The starting design is a 63-residue minibinder whose two helices, joined by a short loop, lie against the helical surface of a hemerythrin family protein from Dechloromonas agitata.

Target sequence: MRITWGPDLQLGHRVIDGQHEELINLLNELDGAVAGDGALLADVLRRLDAYVLFHFSTEESLMRSLHQPEWLAAHRDEHRHFIAQMAAVREQARSCPAETVARLAEYLTQWLREHILVSDRRLVLALNQHAAADRLASTR

Starting binder sequence: SRRERFERLRRQKLDLAEEAGARIERFLTRDGGSDDERRVVRDTVRQAAELIAEYVDLAAALA

Predicted structure:
């Protein structure tokens, strides 16, 4: 399944939005690679896995400034669940038919879309509110 | 060896994460990103290296 990058996915944080756009580019490459040869599929999965780890680290680093450790732990649990599902997809890609891999890739795509629109939206709103409060404190 | 395989995987993931960080930093530089935003990206690359190491160690222990 292909995702079109557009305003409905833009949350209003320059770093996070840039990383989400790149993740969507990688997921669209994955969609195209499922019908291709196995070397292309393996390369896209490796790049996606590495970029996901980078992106989740970005979010967790930003969340530390909010000083809400229970929220950070819950957000990290969502991230670790996704990483475990990606490991399962990579293992199945070695041995399963292309149709099975395509269904798993679609599941990952839908999971990531929901994570962006729900969990990351809440995060960006909090980050923007925190930045606004810091600016007001500085001008006083 | 098994150790060599996992060390190559760790290196590959770190190289890709550093490339991703460089892409975002170039975007912020071109589009007038703040020094704070660029610092967060650099700190993220450092933290990503720690996360990649933990993930690769976990994968090695499960294999």
């Amino acid at each position: 399944m292909r995702i079109t990058w557009g305003p409905d996915l833009q949350l209003g944080h320059r770093v996070i939005d840039g990383q989400h756009e790149e993740l969507i580019n990688l997921l669209n490459e994955l969609d195209g690679a499922v019908a291709g040869d196995g070397a292309l599929l393996a390369d896209v999965l490796r790049r996606l896995d590495a970029y996901v780890l980078f992106h989740f680290s970005t979010e967790e680093s930003l969340m530390r400034s909010l000083h809400q450790p229970e929220w950070l732990a819950a957000h990290r649990d969502e991230h670790r669940h996704f990483i475990a599902q990606m490991a399962a997809v990579r293992e199945q890609a070695r041995s399963c038919p292309a149709e099975t891999v395509a269904r798993l890739a679609e599941y990952l795509t839908q999971w990531l879309r929901e994570h962006i629109l729900v969990s990351d939206r809440r995060l960006v709103l909090a980050l923007n509110q925190h930045a606004a409060a810091d600016r007001l404190a500085s001008t006083r | 060896s098994r150790r060599e395989r996992f060390e190559r995987l760790r290196r590959q993931k770190l190289d890709l994460a550093e490339e991703a960080g460089a892409r975002i930093e170039r975007f912020l530089t071109r589009d007038g990103g703040s020094d704070d935003e660029r610092r967060v990206v650099r700190d993220t690359v450092r933290q990503a290296a720690e996360l990649i190491a933990e993930y690769v160690d976990l994968a090695a222990a499960l294999a």

The binder's first helix runs from target Arg46 and Asp49, past Tyr51 and Phe54, to Arg14. The second returns across target Val15, Thr58, Phe54 and Leu53 toward Ile83, so that the two helices flank Phe54. All structures and changes in binding described here are computational predictions, and none has been confirmed by measurement. Each mutant is compared with the parent sequence, meaning the best design obtained up to that point.

The first mutation, Gly32Ala, lies in the binder's loop, where glycine only grazes target Arg14. It is flagged for a large predicted loss of affinity. The mutant cannot be placed reliably on the target, so its contacts offer no explanation. Glycine may allow a backbone turn that alanine accommodates poorly.

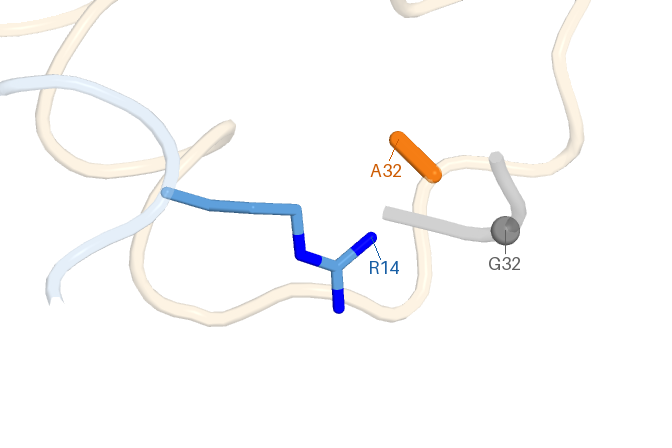
Gly32Ala laid onto the parent's pose near target Arg14, with the old side chain gray, the new one orange and target residues blue. These views use one predicted model apiece and draw its polar contacts as dashes; the text follows the consensus of the predictions, so the two can differ.

Phe27Ile replaces a ring near the end of the first helix that rests against target Arg14. With this mutation, the binder is predicted to bind better. Isoleucine makes no lasting contact with the target, and binder Leu16 loses its contact with target Arg47, so the interface does not account for the gain. Phe27Ile is carried forward into the parent sequence.

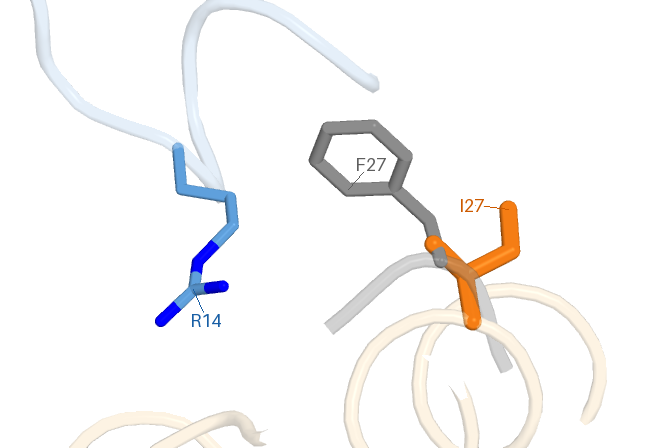
Phe27Ile beside target Arg14.

On the second helix, Leu51Tyr alters a residue seated among target Phe56, Ser57, Arg80 and Ile83. The computed consequence for complex formation is a large loss. No dependable bound arrangement emerges. The site probably suits the size and nonpolar surface of leucine, which a long, rigid phenol would not reproduce.

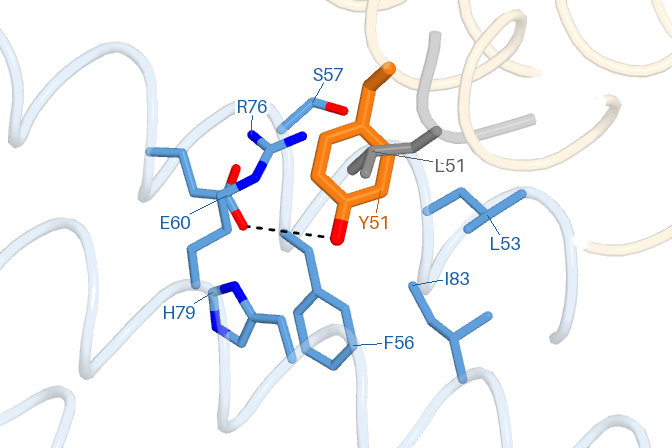
Leu51Tyr among target Leu53, Phe56, Ser57 and Ile83.

Ile24Trp enlarges a first-helix side chain that touches target Gln19 and Phe54. The modelled interaction with the target suffers greatly, and isoleucine is retained. The mutant's position on the target is uncertain, which suggests that this parent sequence does not readily accommodate the bulky indole.

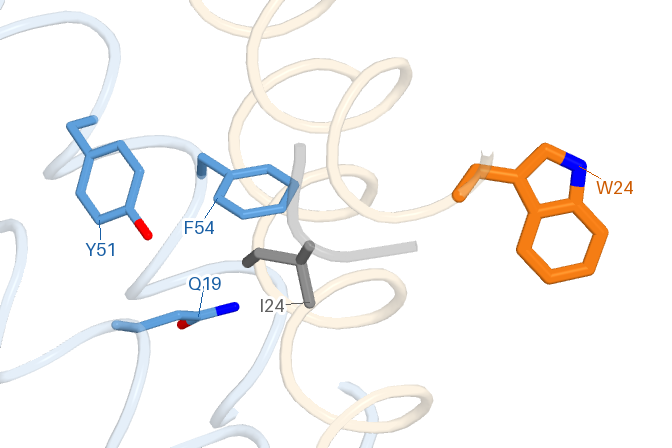
Ile24Trp laid onto the parent's pose, with target Gln19, Tyr51 and Phe54.

Leu51Arg introduces a charge where leucine meets target Phe56, Ser57, Arg80 and Ile83. The prediction flags a severe loss of affinity, with no reliable placement of the binder. Arginine would give up compact hydrophobic packing and bring a positive charge near target Arg80, and either could contribute.

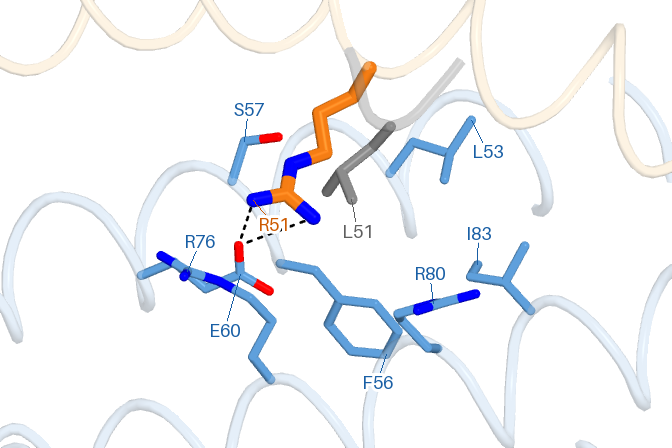
Leu51Arg with target Phe56, Ser57, Glu60, Arg80 and Ile83.

Near the binder's C terminus, Leu62Tyr replaces a leucine lying against target Ala87, Ala88 and Glu91. This mutant is expected to bind far worse. Tyrosine keeps no stable contact with the target. Although binder Ile24 gains contact with target Gly18, binder Phe6, Leu9 and Leu51 part from target Glu91, Arg90 and Arg80, respectively. Leucine may therefore help to seat this whole end of the binder on a shallow, alanine-rich surface.

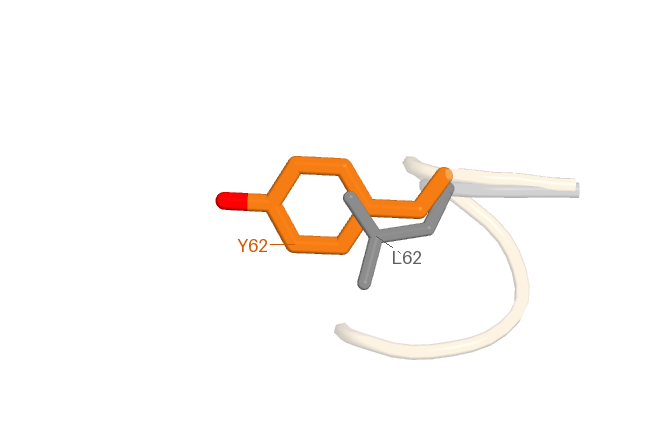
Leu62Tyr with the parent laid onto the mutant's pose, and no target residue near enough to be drawn.

At the same end of the helical pair, Phe6Asn removes a ring that leans on target Glu91. The predicted effect on complex formation is a large loss. The bound position is too uncertain to assign contacts. Asparagine has little nonpolar surface and favors helices poorly, so it might weaken both the local packing and the first helix.

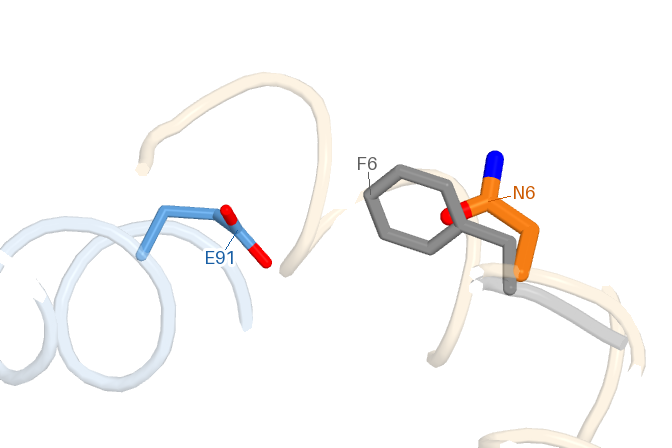
Phe6Asn laid onto the parent's pose beside target Glu91.

Ala20Tyr places a large side chain where a methyl group on the first helix meets target Tyr51 and Phe54. The computed interaction benefits. Tyrosine preserves those contacts, extends to target Ala50 and forms a hydrogen bond with the backbone of target Arg47. It appears to fill space left open by alanine while finding a partner for its hydroxyl. Ala20Tyr joins Phe27Ile in the parent sequence.

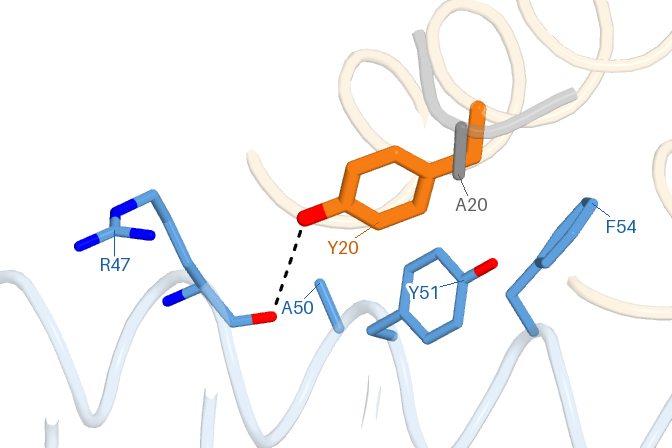
Ala20Tyr with target Arg47, Ala50, Tyr51 and Phe54.

Ile24Trp is now made in this new parent sequence, where isoleucine still touches target Gln19 and Phe54. It is flagged for a predicted gain in affinity and is carried forward. The indole lies against target Val15, Gly18, Gln19 and Phe54 and forms a hydrogen bond with target Tyr51. Only Tyr20 distinguishes this mutant from the earlier Ile24Trp mutant, so the predicted value of tryptophan depends on its neighbor one helical turn away. Tyr20 plausibly steadies the helix in a position where the indole fits.

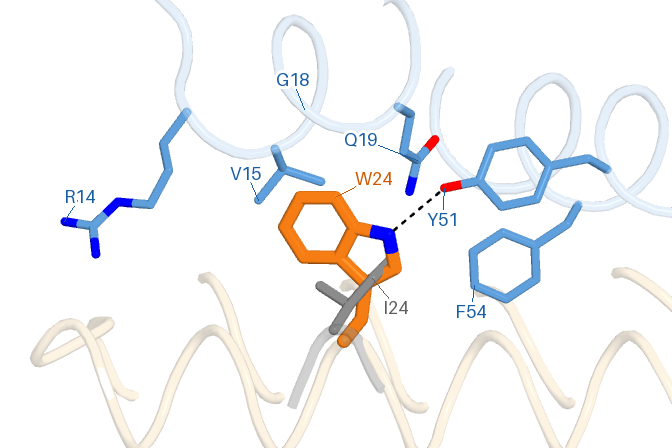
Ile24Trp with target Val15, Gly18, Gln19, Tyr51 and Phe54.

Arg5Asn removes a first-helix arginine that forms a salt bridge with target Glu91 but also rests against the like-charged target Arg94. The modelled interaction is essentially unaffected, and the parent sequence stands. Asparagine has no persistent target contact, binder Phe6 and Ala59 lose touch with target Glu91, and binder Lys13 is no longer close to target Arg90. Lost attraction and relieved repulsion may roughly cancel.

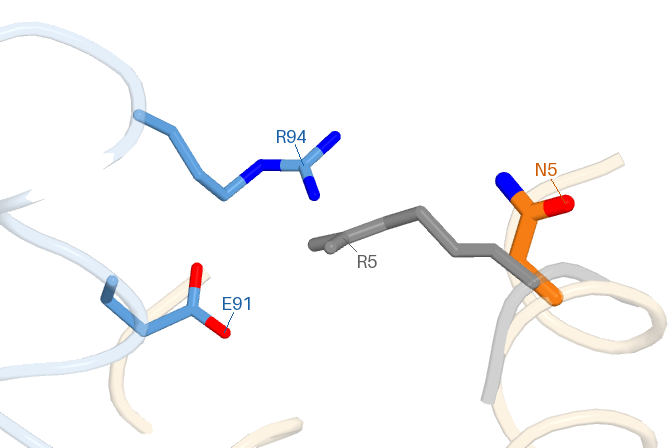
Arg5Asn near target Glu91 and Arg94.

Tyr20Arg exchanges the ring that contacts target Ala50, Tyr51 and Phe54 and bonds to the backbone of Arg47. The binder ends up with weaker predicted binding. Arginine still touches target Tyr51 and Phe54 and adds a salt bridge to Glu22, but the Ala50 contact and backbone hydrogen bond disappear. The new ion pair apparently does not compensate for the fit of tyrosine.

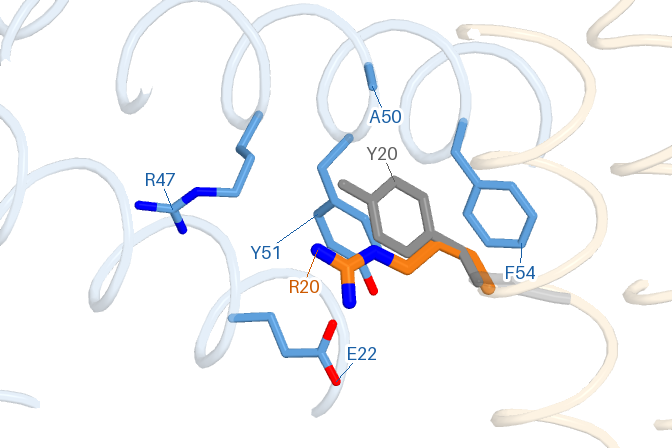
Tyr20Arg with target Glu22, Arg47, Ala50, Tyr51 and Phe54.

Trp24Leu shrinks the side chain that spans target Val15, Gly18, Gln19 and Phe54 and bonds to Tyr51. Its computed consequence for complex formation is a loss. Leucine reaches only target Val15 and Phe54. Contacts also shift elsewhere: binder Leu28 meets target Val15, for example, while binder Glu37 loses its salt bridge to target Arg14. With Tyr20 present, this site seems to reward the breadth and hydrogen-bond donor of the indole over hydrophobicity alone.

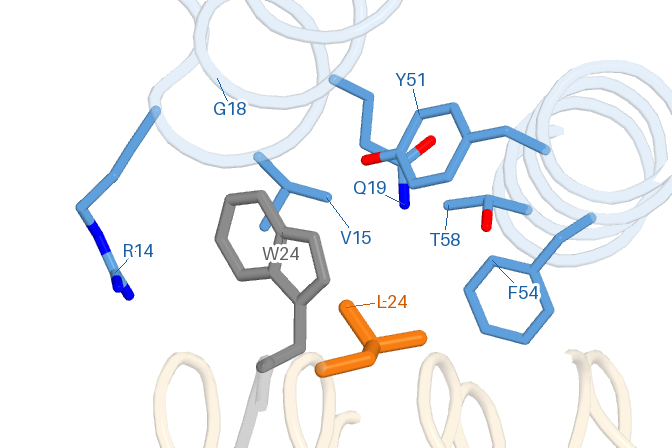
Trp24Leu with target Arg14, Val15, Gly18, Gln19, Tyr51 and Phe54.

In the loop, Gly33Gln changes a residue that only brushes target Arg14. The predicted interaction suffers. Glutamine finds no regular partner on the target. Binder Leu28 gains contact with target Val15 and binder Asp31 pairs with target Arg14, whereas binder Phe6 and Glu37 lose contact with target Glu91 and Val15, respectively. These mixed changes give no clear explanation, although the loop may again depend on the conformational freedom of glycine.

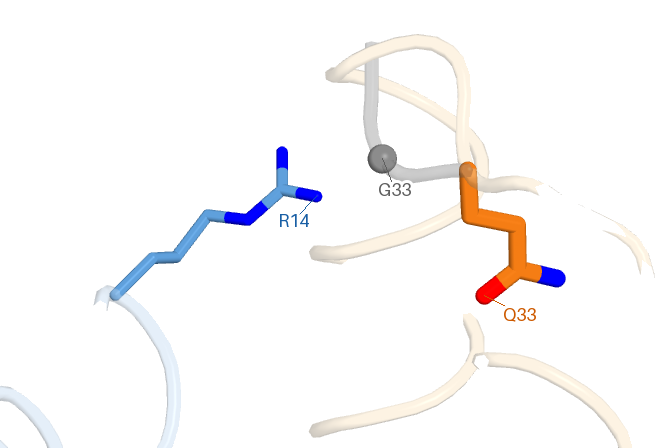
Gly33Gln beside target Arg14.

Arg23Gln neutralizes a first-helix residue that forms a salt bridge with target Glu22. It is flagged as making little difference to predicted affinity and is not adopted. Glutamine does not engage the target consistently, binder Phe6 loses contact with target Glu91, and a salt bridge appears between binder Glu50 and target Arg76. The original ion pair may contribute little, as is common near solvent, or the new one may offset its loss.

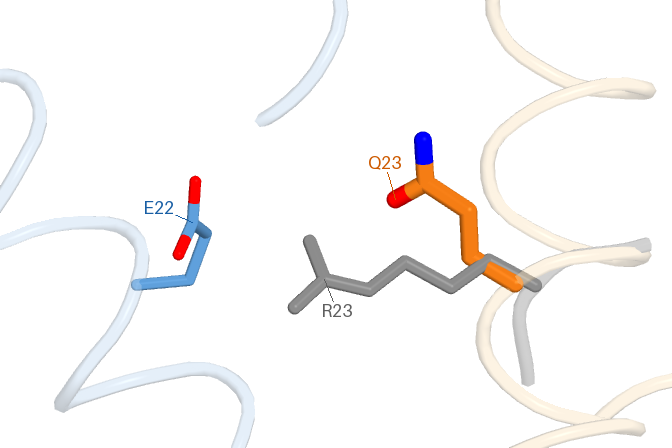
Arg23Gln beside target Glu22.

Thr44Asn alters a second-helix residue that sits against target Phe54, Ser57 and Thr58 and forms a hydrogen bond with Thr58. This mutant is expected to bind about as well as before, so threonine stays. Asparagine keeps the packing and forms hydrogen bonds with target Ser57 and Thr58 and with the backbone of Phe54 and Thr58. Binder Leu16 and Leu28 also gain contact with target Arg46 and Val15, respectively. The added hydrogen bonds may merely repay the cost of stripping water from the amide.

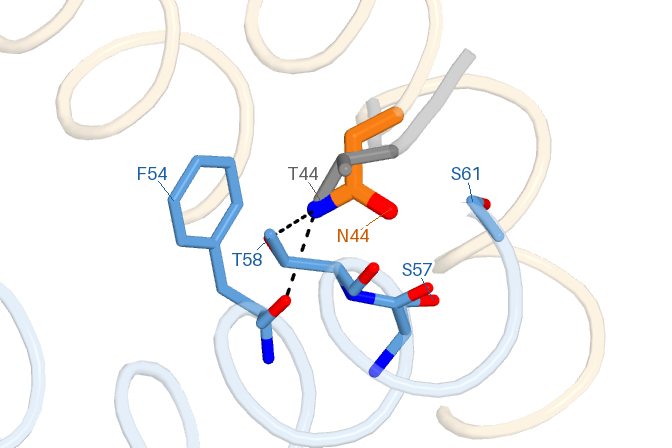
Thr44Asn with target Phe54, Ser57, Thr58 and Ser61.

Leu51Ser puts a small polar residue in place of the leucine lodged among target Phe56, Ser57, Arg80 and Ile83. The predicted result for complex formation is a large loss. Serine only skims target Ser57, and binder Arg5, Phe6 and Leu9 lose their packing against target Arg94, Glu91 and Arg90, respectively. Since aromatic, charged and small polar replacements all fare poorly, the site probably requires both the shape and the hydrophobicity of leucine.

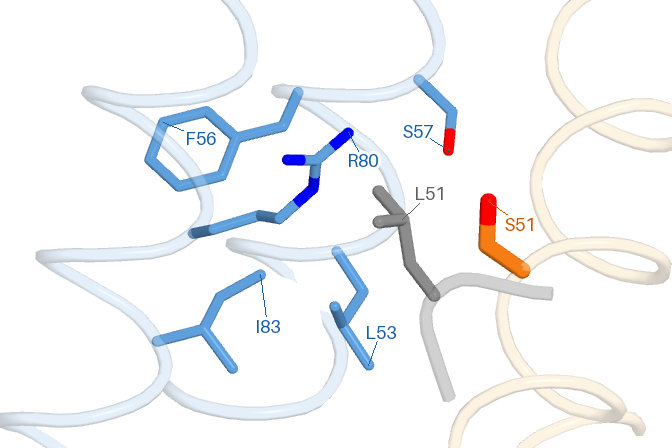
Leu51Ser with target Leu53, Phe56, Ser57, Arg80 and Ile83.

The best design overall carries Phe27Ile, Ala20Tyr and Ile24Trp. It is predicted to bind far better than the starting design, and its interface is modelled with confidence.

Final binder sequence: SRRERFERLRRQKLDLAEEYGARWERILTRDGGSDDERRVVRDTVRQAAELIAEYVDLAAALA

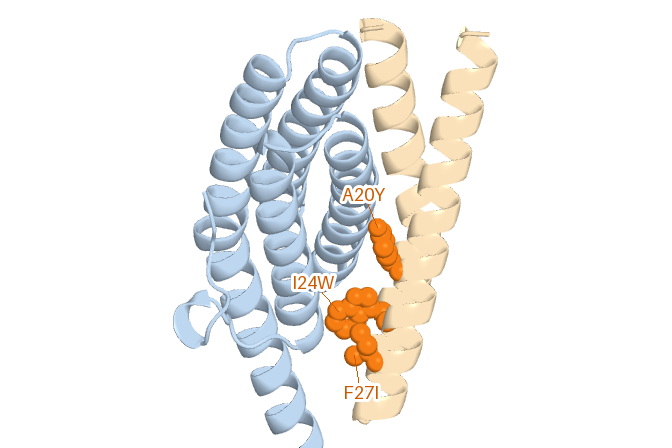
The final complex, with the target pale blue, the binder pale orange and the side chains that differ from the starting design as orange spheres.

Taken together, the predictions favor a binder that covers the region around target Tyr51 and Phe54 with aromatic side chains able to donate hydrogen bonds. Tyrosine serves at binder position 20, and tryptophan at position 24, although the latter is favored only once Tyr20 is present. Further along the interface, the predictions favor leucine at binder position 51, against target Phe56 and Ile83, and at position 62, against target Ala87 and Ala88. Phenylalanine is preferred to asparagine at position 6, and isoleucine to phenylalanine at position 27, where direct contacts do not explain the preference.

The polar contacts of binder Arg5, Arg23 and Thr44 appear more forgiving, since each tolerates the neutral amide tried in its place, and additional hydrogen bonds or salt bridges do not by themselves improve predicted binding. The predictions argue against replacing the loop glycines at positions 32 and 33, putting tyrosine in place of binder Leu51 or Leu62, making position 51 charged or small and polar, and trading the paired aromatics at positions 20 and 24 for side chains that cover less of the target.